The target was a DUF695 domain-containing protein from Burkholderiaceae.

Target sequence: MGILKWLTVTLAFAACTAASAAPEEKAWEVLAAKDSAGNVRRIVRYRSDLPTWVQKASFASLVVISWPSGSPGGMPTKSESEQHYAFEDSLQAAEEWERTAVLAAAVTGEGKVQWHFLARSHDEFMRVLNKTLQGKPRLPITISLEKDPQWSNYRSFAGAR

Starting nanobody, numbered sequentially along the chain: QVQLQESGGGVVGPGGSLRLACAFSGRTYRIFVYAWFRQTPGEERDFVAAIDVVLRKLSYGDFVEGRFTITRDNAKNTVNLQMNFLKPEDTADYYCAASDHGSTPDEYDYWGQGTQVTVSS

Co-folded model of the target and the binder:
Amino acid sequence: MGILKWLTVTLAFAACTAASAAPEEKAWEVLAAKDSAGNVRRIVRYRSDLPTWVQKASFASLVVISWPSGSPGGMPTKSESEQHYAFEDSLQAAEEWERTAVLAAAVTGEGKVQWHFLARSHDEFMRVLNKTLQGKPRLPITISLEKDPQWSNYRSFAGAR
Amino acid sequence: QVQLQESGGGVVGPGGSLRLACAFSGRTYRIFVYAWFRQTPGEERDFVAAIDVVLRKLSYGDFVEGRFTITRDNAKNTVNLQMNFLKPEDTADYYCAASDHGSTPDEYDYWGQGTQVTVSS
């Protein structure tokens, strides 16, 4: 009895640095919105607890990045999700490292993925975004830049408790 | 990405109990499904239990027959498998797994290294 196959340990977070480790990810919640037939139409993942450096008075900008999906049913395929996650990883790490923005919610479905950032300013956000995209293939994203000093967008997710 | 670490395996007599734990770290907000699988040498991997956090559903493999319970502790970021009334047939390497995509929720992208459970007389 007892044949053990060792398995190669694998995966490291590429974006983590010694100076500024990402906080624990257990401060996120998942909500599903369903259509009238009971099928999942949209999935919202939102941050239920923000880092202490994210202060409402200084993070009054909202940036929404949208990436369309061509998949049936409006949900991304695994391959599309991998591309979305790679983009999310690089941008989230860069914005949080510079403390210019935090990813507050990711919404998936209805033919797209949307990332909602609470940001200090649109100019600072776009500087970090452009730096992150430098030298990379053009991505099919659109960007909405809004002022939201009351955090109405974030509260629409987080206020549901 | 997501990292998974199992613990709690060991040796127990027939009829005994063990509690396995899987600690998750990283981008865990991306996870749609948390699961446990098991494998014995020379056999295909068996589904043990899963929590679908989008549908809020629990699932168990037929062989579990009410003996195992999967739970999730969101505060500790762990998923646990309580195994009761263990039989020699439950001897296997137990793996936790997770899926981070919504279009094929029974495909698993992340796997732990496994923890051995031995039920011996």

All structures and changes in binding described here were predicted by computation, not measured.

The first round made the replacement D109I in the binder's CDR3, where the aspartate formed a salt bridge with target K78. The binder was now predicted to bind less readily, so the starting design remained the baseline. No reliable pose emerged, but isoleucine cannot pair with a lysine's charge, which probably explained the loss.

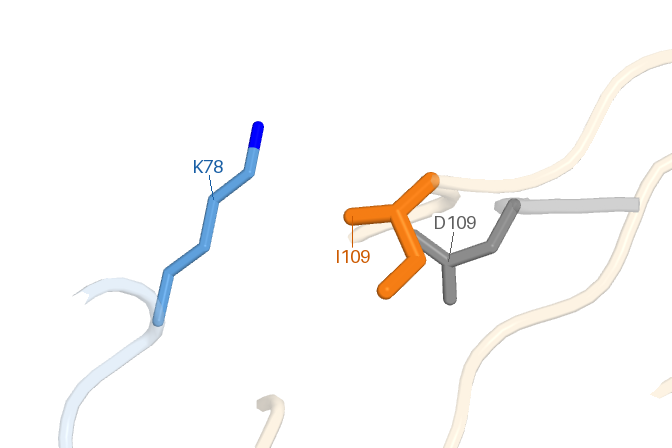
D109I beside target K78, with the old side chain gray, the new one orange and the target's residues blue. Each close-up shows one of several predicted models, with close polar atoms joined by dashes; the text counts only contacts that most of the models share.

The next round tried G26N in CDR1, where the glycine only grazed target E25. Carrying it, the binder was impaired in predicted binding relative to the baseline, and it was dropped. Its placement was uncertain. So faint a contact explained little, though the loop may have needed glycine's flexibility.

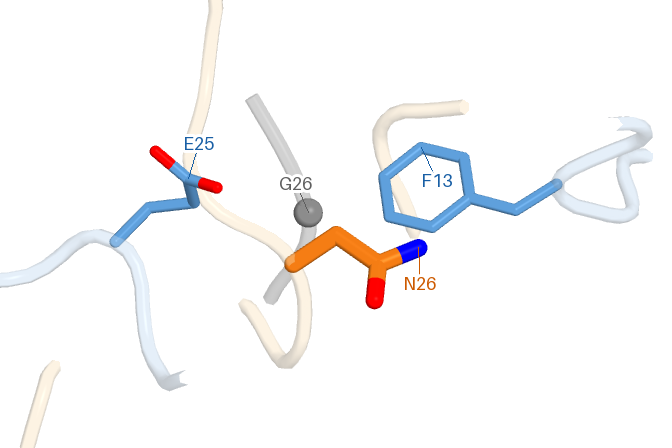
G26N, overlaid on the earlier pose, near target F13 and E25.

F32L changed a CDR1 phenylalanine that rested against I43 and R45 on a target strand. With this replacement the binder was expected to bind more strongly, and it became the baseline. Leucine kept both contacts while the pose shifted: binder T28 reached target E25, and the backbone of binder R30 hydrogen-bonded to target R45. The smaller hydrophobic side chain may have let the loop settle more snugly.

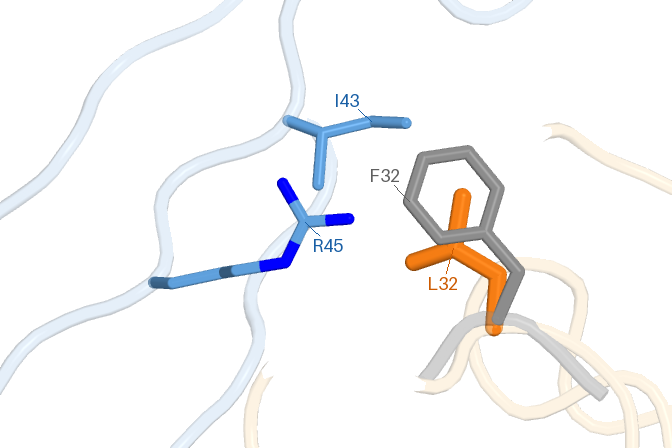
F32L with target I43 and R45.

D100L altered a CDR3 aspartate that lay against Y85 on a target helix and hydrogen-bonded to it through the backbone. Modelled binding stayed about as before, and the baseline was kept. Leucine still packed on Y85 but lost the hydrogen bond. In the shifted pose, binder Y29 gained a contact with target E25, while binder R27 and R30 lost hydrogen bonds to target Q92 and R45. The aspartate's charge seemed dispensable.

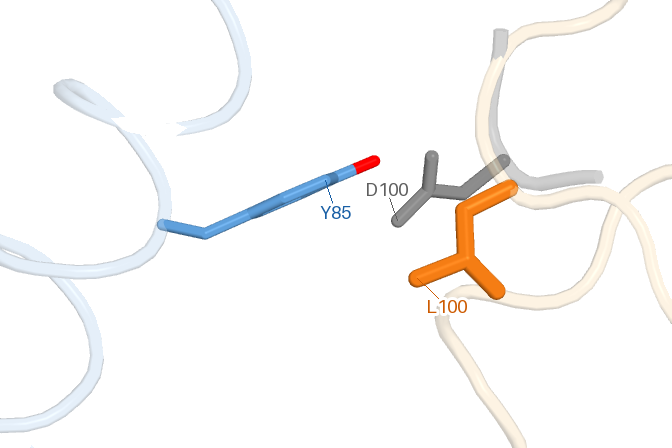
D100L next to target Y85.

In CDR2, R56K replaced an arginine that only brushed target V30. Predicted binding was essentially unchanged, and the replacement was not adopted. Lysine made the same marginal contact, and binder T28 left target E25. Exchanging one long, positive side chain for another apparently mattered little here.

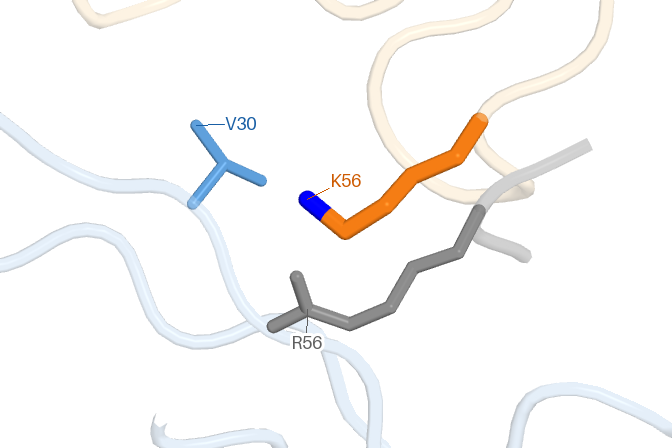
R56K near target V30.

Y29L removed a well-connected CDR1 tyrosine. It packed against target W28 and R45, hydrogen-bonded to E88 and Q92, and bonded to R45 through its backbone. The variant was expected to bind far less strongly and was discarded. It could not be placed with confidence. Leucine offers neither a broad ring nor a hydroxyl, and this site may have needed both.

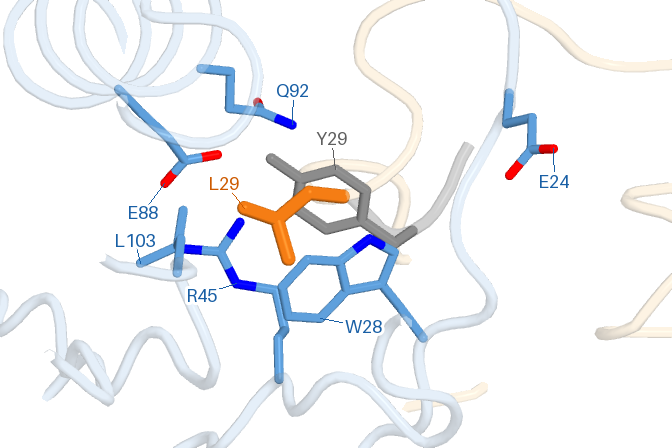
Y29L among target W28, R45, E88, Q92 and L103.

V54F enlarged a CDR2 valine that sat against target V40 and I43. The binder was now predicted to bind much less readily, and the baseline stood. With no dependable pose the cause was uncertain, but a phenyl ring may have been too bulky for a patch that accommodated valine.

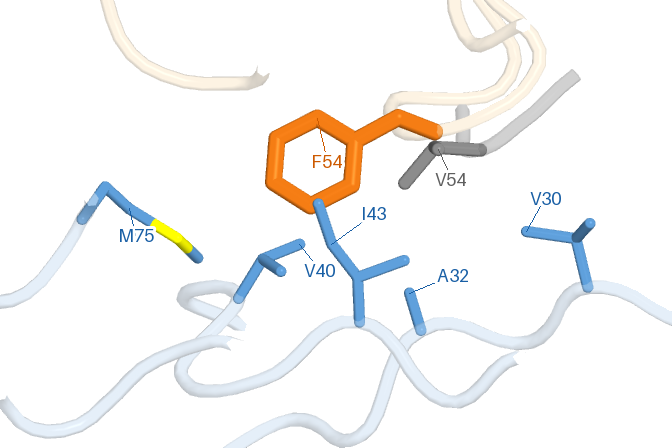
V54F with target V30, A32, V40, I43 and M75.

The following round combined R30Y and V33L in CDR1. The arginine formed salt bridges with target E88 and D89, packed on Y85 and made a backbone hydrogen bond to R45, while the valine had no stable target contact. Carrying both, the binder was severely impaired in modelled binding, and neither was kept. The pose was unresolved. Losing two salt bridges was a plausible cause, though V33L could also have contributed.

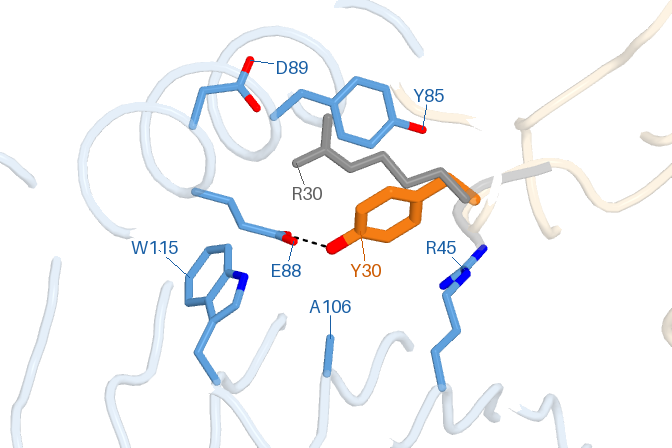
R30Y near target R45, Y85, E88 and D89.

R30Y was then paired with Y29F, changing both the arginine that bridged target E88 and D89 and the tyrosine that hydrogen-bonded to target E88 and Q92. This binder was expected to bind far more weakly and was set aside. No trustworthy pose was found. Both side chains that bonded to E88 had changed, so the cost of removing the hydroxyl alone remained unknown.

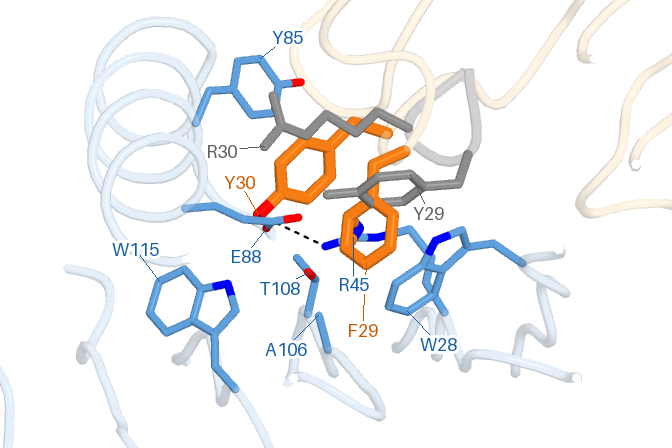
Y29F and R30Y with target W28, R45, Y85 and E88.

L55Y replaced a CDR2 leucine that scarcely met target V40. The binder was predicted to bind about as before, and the baseline stayed. Tyrosine did pack against V40, suggesting that extra contact at this spot was worth little.

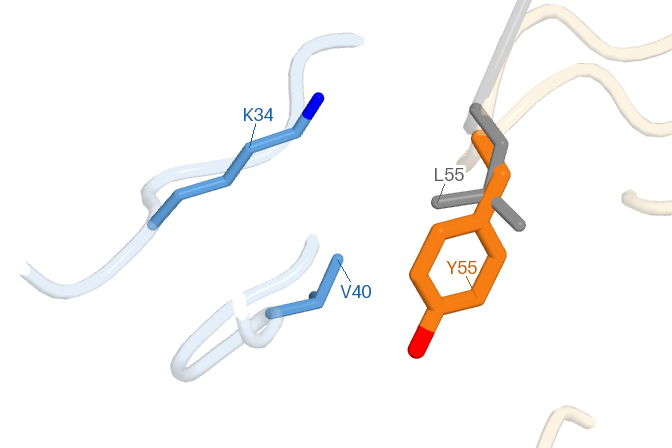
L55Y beside target K34 and V40.

L55W changed the same leucine, with its faint contact to target V40. Relative to the baseline, computed binding was greatly impaired, and the replacement was dropped. The binder had no reliable placement. Since tyrosine had been tolerated, tryptophan's larger double ring may have exceeded the available room.

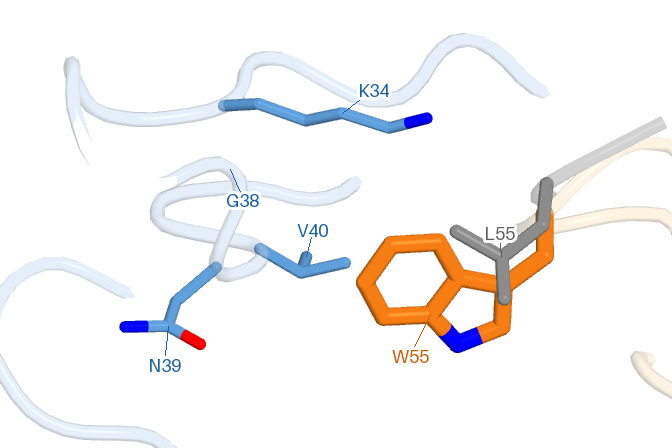
L55W near target K34, G38, N39 and V40.

H101F exchanged a CDR3 histidine that leaned on target K78. The variant was expected to bind more strongly and became the baseline, now carrying F32L and H101F. Phenylalanine packed against target T77, K78 and S81, its nonpolar ring probably covering the start of that helix better. Elsewhere, binder Y29 reached target L103, and binder R30 and framework N74 hydrogen-bonded to the backbones of target Y85 and W28, respectively. Binder R27 lost its hydrogen bond to target Q92, and T28 its contact with E25.

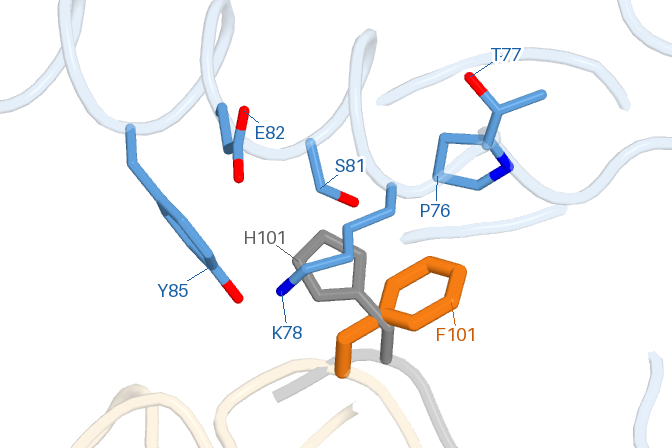
H101F with target T77, K78, S81, E82 and Y85.

Y29K returned to the CDR1 tyrosine, which now packed against target W28, E88 and L103 and hydrogen-bonded to E88 and R45. The binder was predicted to bind far less readily, and the baseline was retained. The pose was uncertain. Lysine could in principle pair with E88, but a flexible charged chain was probably a poor substitute for the ring.

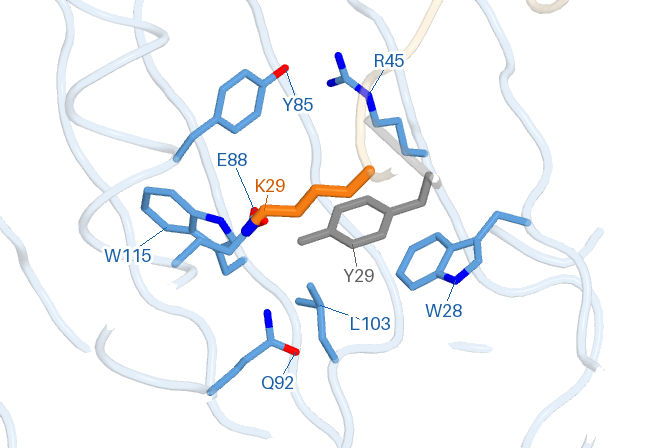
Y29K, overlaid on the earlier pose, among target W28, R45, E88 and L103.

Another round joined Y29S, at that same tyrosine, with V54I, at the valine resting on target V40 and I43. Carrying the pair, the binder was greatly impaired in predicted binding, and both were discarded. Isoleucine preserved the valine's contacts, but serine touched only target W28. As the pose shifted, binder R27 gained a salt bridge with target E24, while binder L32 left target I43. Binder R30 lost its hydrogen bonds to target R45 and Y85 and came close to R45's like charge. Losing the tyrosine seemed the likelier cause, although neither replacement was tested alone.

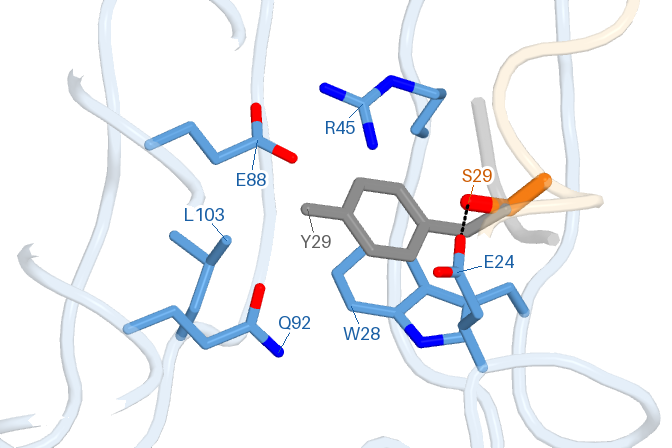
Y29S with target E24, W28, R45, E88 and L103.

R30L changed only the CDR1 arginine that bridged target E88 and D89, packed on Y85 and hydrogen-bonded to R45 and Y85. The variant was expected to bind far less strongly and was not kept. It yielded no dependable pose. Together with the R30Y variants, this suggested that the acidic face of the target helix needed a positive partner.

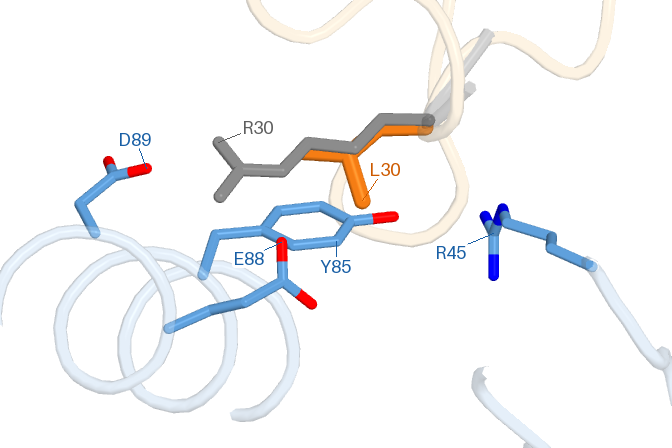
R30L, overlaid on the earlier pose, near target R45, Y85, E88 and D89.

D100L and G102P were then made together in CDR3. The aspartate packed on target Y85 and bonded to it through the backbone, while the glycine had no lasting target contact. The binder was now predicted to bind far more readily, and both replacements entered the baseline. Leucine kept the backbone bond, and proline packed against target I43, M75 and T108. Binder F101 traded target T77 for E82 and Y85, binder S103 hydrogen-bonded to the backbone of target P76, and binder Y29 lost its backbone bond to target R45. Proline may have filled a largely hydrophobic patch while stiffening the loop. D100L alone had made little difference on an earlier baseline, but G102P was never tried alone, so the gain belonged to the pair.

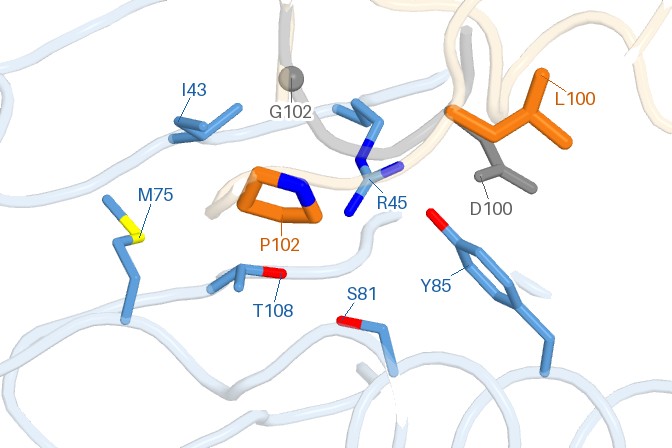
G102P and D100L, with the old binder overlaid on the new pose, among target I43, M75, Y85 and T108.

The best design carried F32L, D100L, H101F and G102P. It had a confidently modelled interface and was predicted to bind far better than the start.

Its sequence: QVQLQESGGGVVGPGGSLRLACAFSGRTYRILVYAWFRQTPGEERDFVAAIDVVLRKLSYGDFVEGRFTITRDNAKNTVNLQMNFLKPEDTADYYCAASLFPSTPDEYDYWGQGTQVTVSS

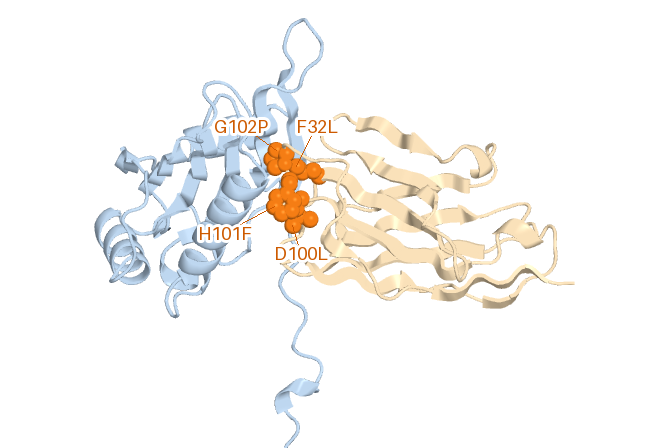
The whole final complex, with the target pale blue, the binder pale orange and side chains that differ from the start as orange spheres.

Against this target, the predictions favored keeping a polar core in CDR1: tyrosine at binder position 29, packing on target W28 and L103 and hydrogen-bonding to E88, and arginine at 30, pairing with target E88 and D89. They also favored aspartate at binder 109 opposite target K78, and glycine at 26.

Around these, the predictions favored nonpolar side chains of fitting size: leucine at binder 32 against target I43 and R45, valine at 54 against target V40 and I43, and phenylalanine at 101 along the target helix from K78 to Y85. Proline at 102, accompanied by leucine at 100, suited the patch formed by target I43, M75 and T108. Tyrosine at binder 55 and lysine at 56 brought no predicted benefit. The changes to avoid were removing the tyrosine at 29 or the charges at 30 and 109, and introducing the bulk of phenylalanine at 54 or tryptophan at 55.